The target was an HTH MerR-type domain-containing protein from Cyanobacteriota, possibly represented here by just one domain.

Target sequence: MQPLRHRINPQTFVITLQQIAKYLKINPKRILNWEKWYNVLWVHIEGLGGYFISYRQLEQWIAACRTLIRFCPNMETLNTLWLLIQQESPRYTKEGFSRLAAIWQQRQTYLRDRYVTMRKSWHTR

Starting minibinder, 86 residues: HLEALKRAAEAFVEELRRRREAGGGEESIDELAEEAARALREEGVESASDKRQFLQALDALQDELPPADGDRALQRFARLFFRSPQ

A model of the two together, with the target as the first chain:
Amino acid sequence: MQPLRHRINPQTFVITLQQIAKYLKINPKRILNWEKWYNVLWVHIEGLGGYFISYRQLEQWIAACRTLIRFCPNMETLNTLWLLIQQESPRYTKEGFSRLAAIWQQRQTYLRDRYVTMRKSWHTR
Amino acid sequence: HLEALKRAAEAFVEELRRRREAGGGEESIDELAEEAARALREEGVESASDKRQFLQALDALQDELPPADGDRALQRFARLFFRSPQ
């Protein structure tokens, strides 16, 4: 099972100093440097050294996950994707994870209803 | 030098996986990180740039660890490498 990181590329995210400062709730002047690493955004905060922000906490990551969920063509694909998201749940904010869970349930309901309709059509022929 | 830092990160991940698979708890992460940080210091890894490169290499390997373990390892190394008031 391939990690979700192989399907979402944070290098395409637009990240600004102001966004980092707002996320961390600190004065932007305390941020000496920052870099996009493989799984985290590394931030050098004056007096604290390195601090790490999981990409899974960024809106761009949540939006990418929403797209992946909404394009799952069947329950098997959806279940596999949801397991990948769940395995990383500690990396998400509670709010961000809850938003993904709601989107997942909507997609699950849609696919389940479509499957039931197909079975009824096949059986009633 | 960069290759040595990458191999040190790989060695850490491999050994952590082994200890965790053998039934070691979360404290194995802390213990192994302390051992690895000491070994790196003995090999001359002392500059902020070298420490950052090791952490970056470790981050690239996080997919080989459970997310909670990878996060804990990164935080432990950061604490060992950079200023802590205590």

The site combined strands bearing Glu35, Val40, Trp42 and Phe52, a loop from Trp37 to Asn39, and a helix bearing Glu88 and Arg91. The binder met it with helices 3 and 4 and the loop between them. All structures and binding effects described here were computed predictions, not measurements. Each candidate was built on, and compared with, the best design so far, called the reference; substitutions always refer to the binder.

## Candidate 1

Leu55Arg + Arg83Glu was far inferior by the score. Binder Leu55, in helix 3, had rested against target Trp37 and Phe52, while Arg83, in the binder's tail, had no stable partner. The model could not place the candidate reliably, plausibly because a charge had entered a hydrophobic contact.

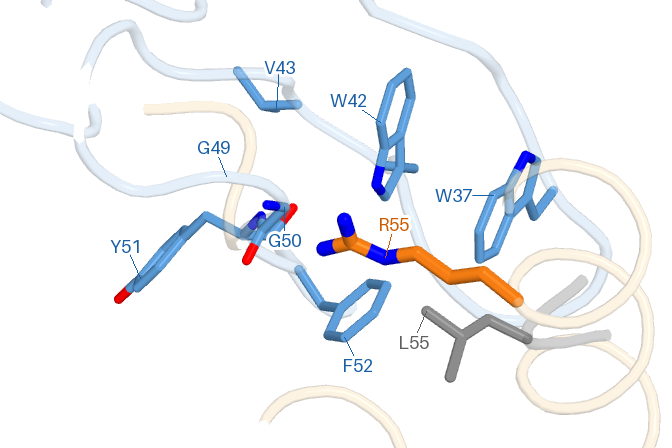
Leu55Arg overlaid on the earlier pose near target Trp37 and Phe52, with the old side chain gray, the new one orange and target residues blue. The close-ups each come from a single predicted structure, whose polar contacts are dashed; the text follows the consensus of the predictions, so the two can differ.

## Candidate 2

Asp63Gly + Asp71Tyr was expected to reduce affinity. In helix 4, binder position 71 exchanged a salt bridge with target Arg91 for packing against target Ser54. Binder Asp63 had only grazed the target, but glycine may have destabilized helix 3, so either substitution could have contributed.

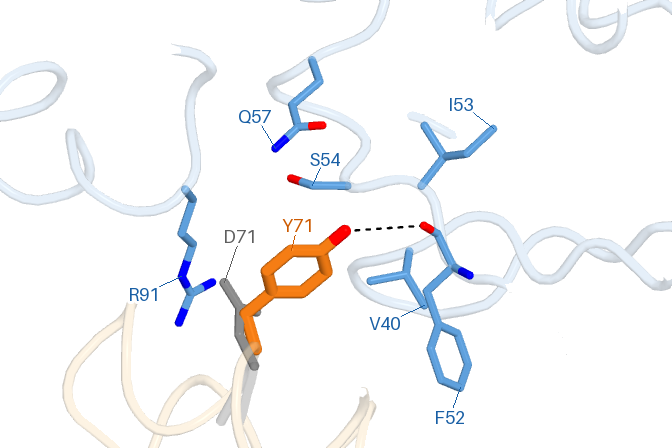
Asp71Tyr near target Ser54 and Arg91.

## Candidate 3

Phe82Tyr + Arg83Glu left predicted affinity essentially unchanged and was not kept. The binder's ring at 82, in helix 4, still lay on target Gly49 and now reached Gly50. The tail's reversed charge found no lasting partner.

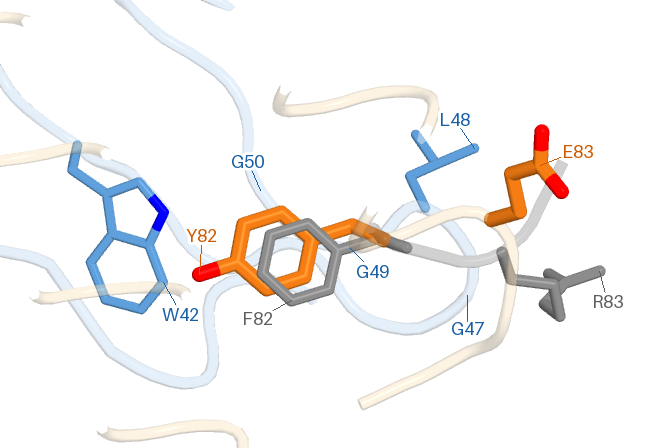
Phe82Tyr + Arg83Glu near target Gly49 and Gly50.

## Candidate 4

Arg52Lys + Pro85Asn was superior by the score and became the reference. In helix 3, lysine preserved arginine's salt bridge to target Glu35 and its packing on Trp37 and Trp42; tail position 85 remained unengaged. Elsewhere, binder Gln62 gained contact with target Asn39, binder Gln75 hydrogen-bonded to the target's Phe52 backbone, and binder Pro67 left target Arg91. This resettling may explain the gain.

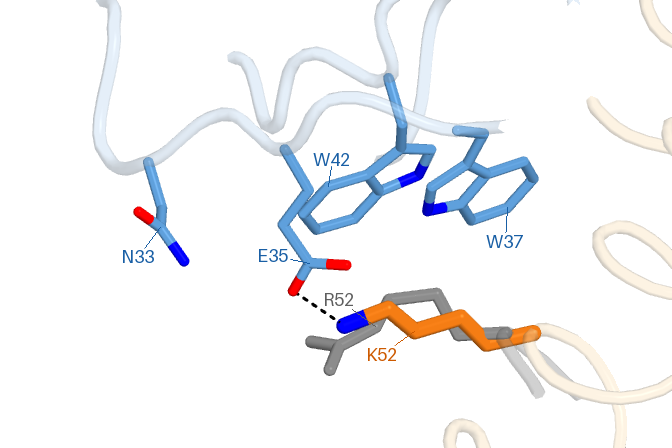
Arg52Lys beside target Glu35, Trp37 and Trp42.

## Candidate 5

With Leu55Glu + Asp71Phe, binding was far less likely, by the model, and no dependable complex emerged. The binder had given up both the leucine against target Trp37 and Phe52 and the acid paired with target Arg91. Each replacement seemed chemically mismatched, though their costs could not be separated.

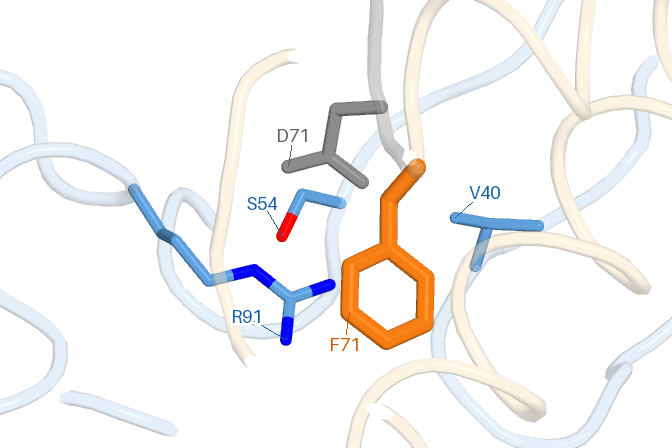
Asp71Phe overlaid on the earlier pose near target Val40, Ser54 and Arg91.

## Candidate 6

Arg83Pro + Ser84Gly was expected to reduce affinity sharply. Neither tail residue had held the target consistently, and the new glycine merely brushed target Leu48. The contacts did not explain the loss.

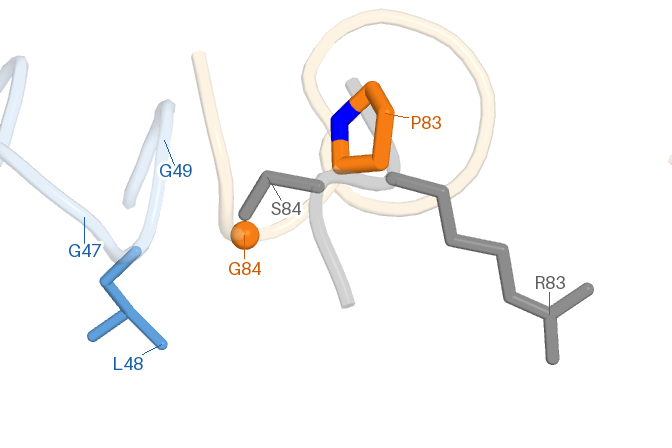
Arg83Pro + Ser84Gly near target Gly47, Leu48 and Gly49.

## Candidate 7

Ile29Val + Gln56Arg was expected to enhance affinity and was carried forward. Binder position 29, in helix 2, had no regular target contact before or after. In helix 3, Arg56 retained glutamine's packing on target Trp37 and added a salt bridge to target Glu35. That was the likelier source of the gain, since arginine can lie along a ring while reaching an acid, but it was not tested alone.

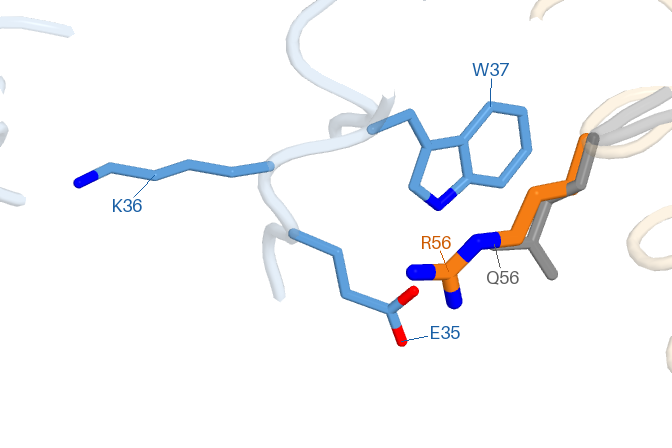
Gln56Arg beside target Glu35 and Trp37.

## Candidate 8

By the score, Asp59Asn + Pro67Glu was far inferior. Binder Asp59, in helix 3, had hydrogen-bonded to the backbone of target Tyr38 and Asn39, while the binder's loop residue Pro67 lay against target Gln87, Glu88 and Pro90. The candidate's placement was uncertain. A neutral amide may have gripped the backbone less well, or the new glutamate may have repelled target Glu88.

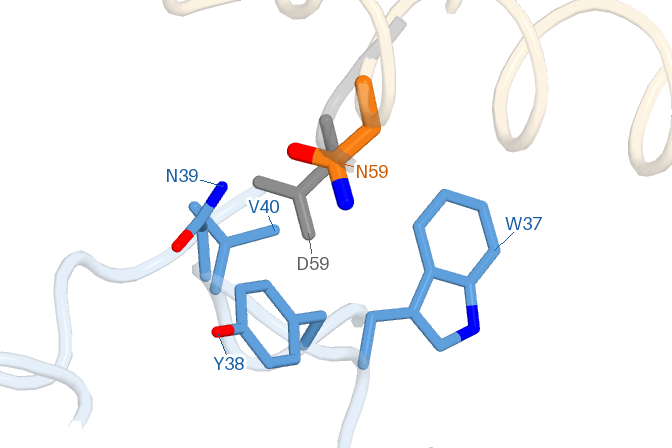
Asp59Asn beside target Tyr38 and Asn39.

## Candidate 9

Gln62Met + Leu74Ile made binding much less likely, by the model. In helix 3, methionine still touched target Asn39 but could not reproduce glutamine's hydrogen bond to target Arg91. In helix 4, isoleucine kept leucine's contact with target Phe52 but lost Val40. Polarity and branching may therefore have mattered even at similar size.

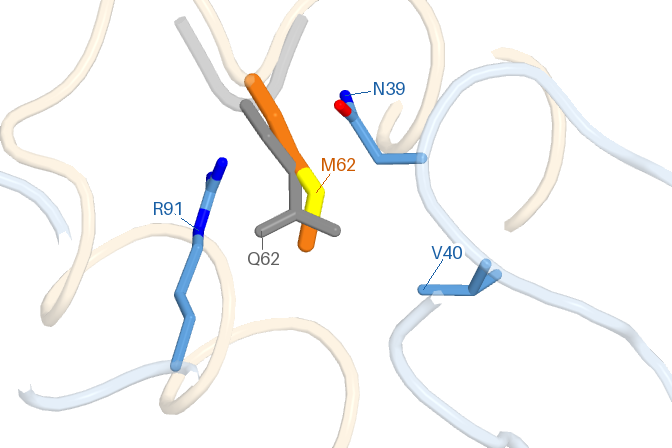
Gln62Met near target Asn39 and Arg91.

## Candidate 10

Ala68Pro + Asp71Glu was level with the reference by the score and was not adopted. Proline, like alanine, rested on target Pro90 from the binder's loop. The longer acid preserved the salt bridge to target Arg91, adding packing there and a hydrogen bond to target Ser54, without net predicted benefit.

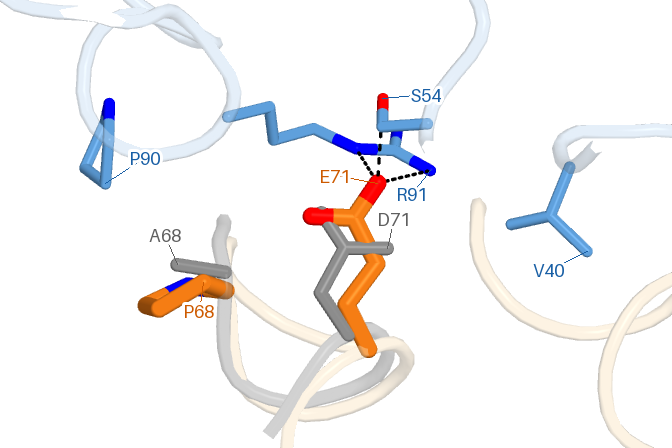
Ala68Pro + Asp71Glu near target Ser54, Pro90 and Arg91.

## Candidate 11

A large reduction in affinity was expected for Asp59Asn + Phe82Asp. Binder Asn59 still bonded to the backbone of target Tyr38 and Asn39, but lost packing on Asn39 and Val40 and its own backbone bond to Asn39. Binder position 82 traded aromatic packing on target Trp42, Gly49 and Gly50 for a hydrogen bond to the Gly49 backbone, probably poor compensation.

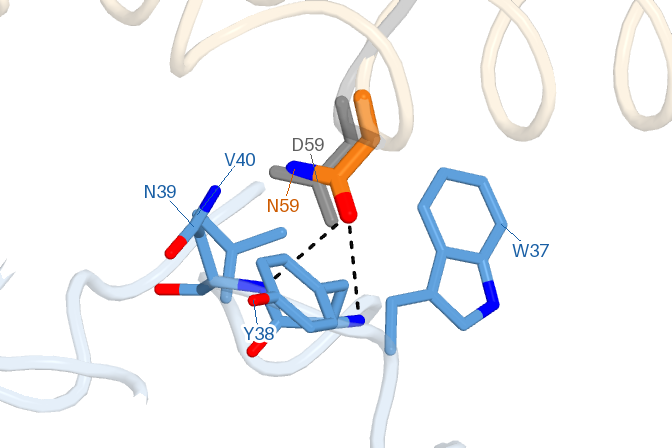
Asp59Asn among target Trp37, Tyr38, Asn39 and Val40.

## Candidate 12

Ala36Val + Lys52Arg proved inferior by the score. Binder position 36, in helix 2, stayed unengaged, and the restored arginine had the same partners as lysine. Elsewhere, binder Gln62 lost its bond to target Arg91, although binder Asp63 gained one to target Tyr38. Together with candidate 4, this suggested a preference for lysine without isolating it.

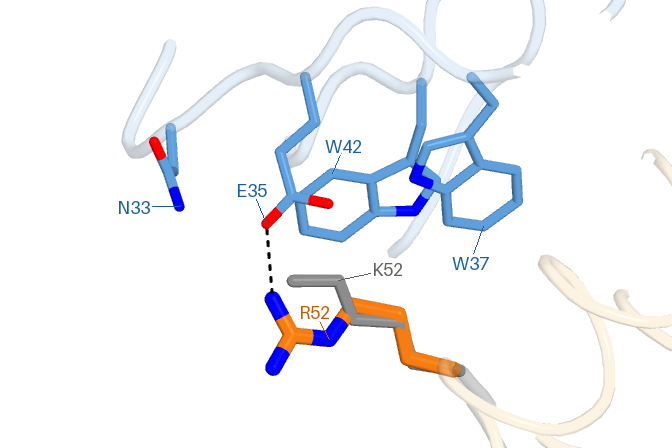
Lys52Arg beside target Glu35, Trp37 and Trp42.

## Candidate 13

The model judged Pro67His + Leu74Met less likely to bind. Histidine kept target Glu88 and hydrogen-bonded to Arg91, but gave up proline's contacts with target Gln87 and Pro90. Methionine, like isoleucine earlier, reached target Phe52 but missed Val40, suggesting that leucine's shape fitted better.

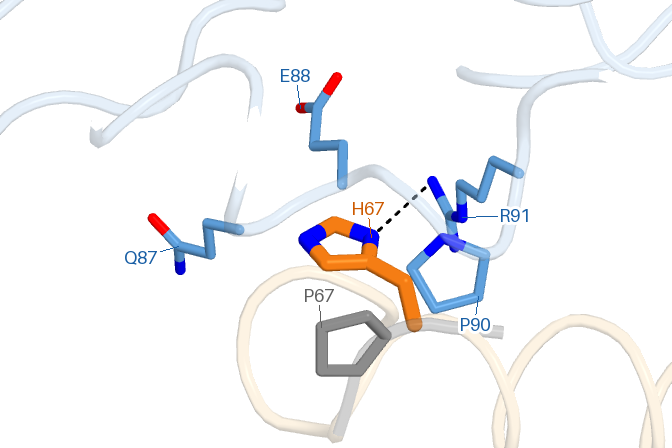
Pro67His near target Gln87, Glu88, Pro90 and Arg91.

## Candidate 14

Ala60Ile + Asp71Gln was expected to lower affinity. In helix 3, isoleucine pressed against target Tyr38, which alanine had scarcely reached. Neutral glutamine touched target Arg91 without the former salt bridge. Binder Asp63 paired with that arginine instead, but the new contacts apparently did not compensate.

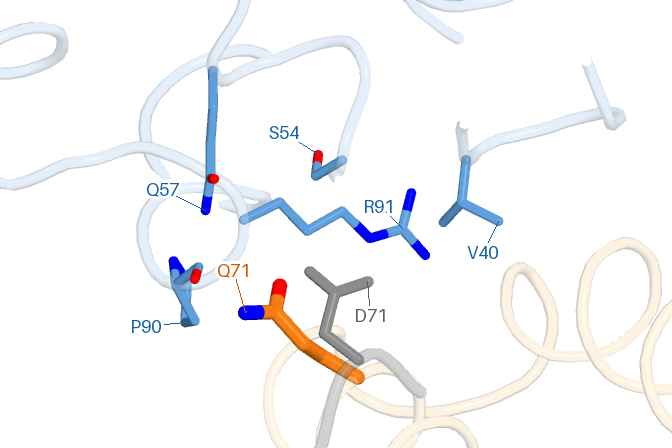
Asp71Gln near target Ser54 and Arg91.

## Candidate 15

Arg56Tyr + Ala68Ile was inferior to the reference by the score. Tyrosine maintained packing on target Trp37, as isoleucine did on target Pro90. However, the salt bridge from binder position 56 to target Glu35 disappeared, consistent with a useful role for positive charge there.

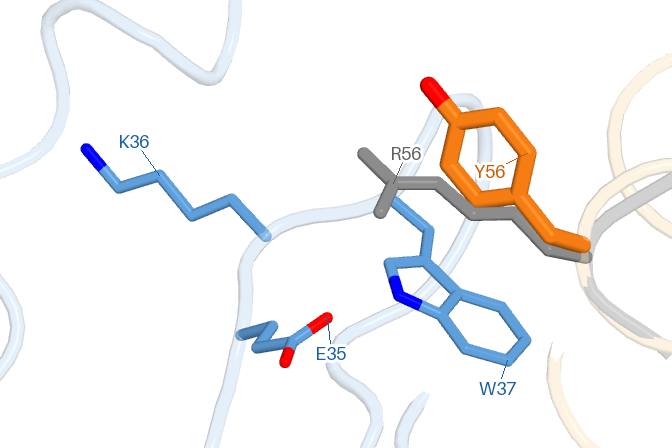
Arg56Tyr beside target Glu35 and Trp37.

## Candidate 16

Asp71Glu + Arg83Glu was less likely to bind, by the model. Unlike in candidate 10, binder Glu71 touched target Arg91 without a salt bridge, and binder Asp59 and Leu74 both lost target Val40. Tail position 83 remained free. Each substitution had appeared in a neutral pair, so tolerance seemed to depend on context.

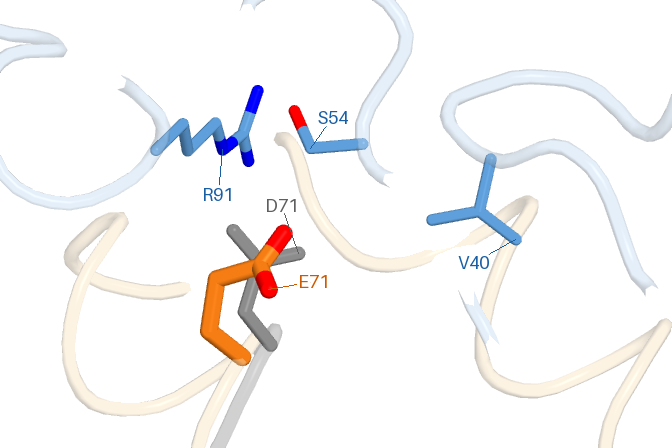
Asp71Glu near target Val40, Ser54 and Arg91.

## What the predictions favored

Candidate 7 was the best design overall and far superior to the start by the score, carrying Ile29Val + Arg52Lys + Gln56Arg + Pro85Asn.

Final sequence: HLEALKRAAEAFVEELRRRREAGGGEESVDELAEEAARALREEGVESASDKKQFLRALDALQDELPPADGDRALQRFARLFFRSNQ

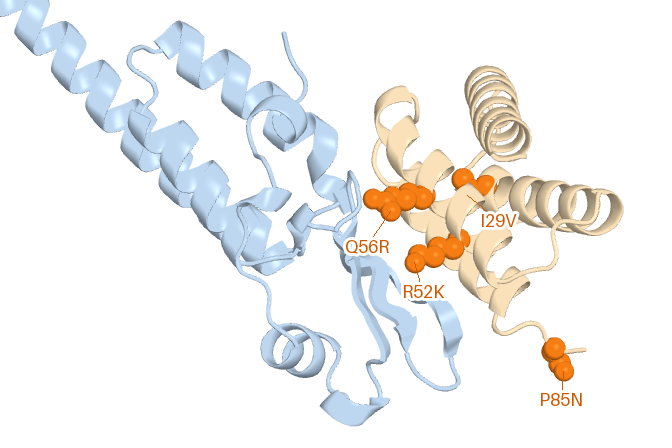
The final complex, with the target pale blue, the binder pale orange and side chains differing from the start as orange spheres.

Because substitutions came in pairs, preferences at single positions remained inferences. On binder helix 3, the predictions favored long cations, Lys52 and Arg56, lying against target Trp37 and pairing with Glu35. They also favored hydrophobic Leu55 against target Trp37 and Phe52, Asp59 holding the target's loop backbone, and polar Gln62 bonding to target Arg91.

Further along the binder, they favored Pro67 against the target helix, an acid at 71 (most reliably aspartate) bridging to target Arg91, Leu74 spanning target Val40 and Phe52, Gln75 bonding to the target's strand backbone, and an aromatic ring at 82 over target Gly49 and Gly50. The binder changes to avoid, by the model, were charge at 55 or 82, loss of charge at 56, 59 or 71, reshaping 67 or 74, and proline with glycine at 83 and 84.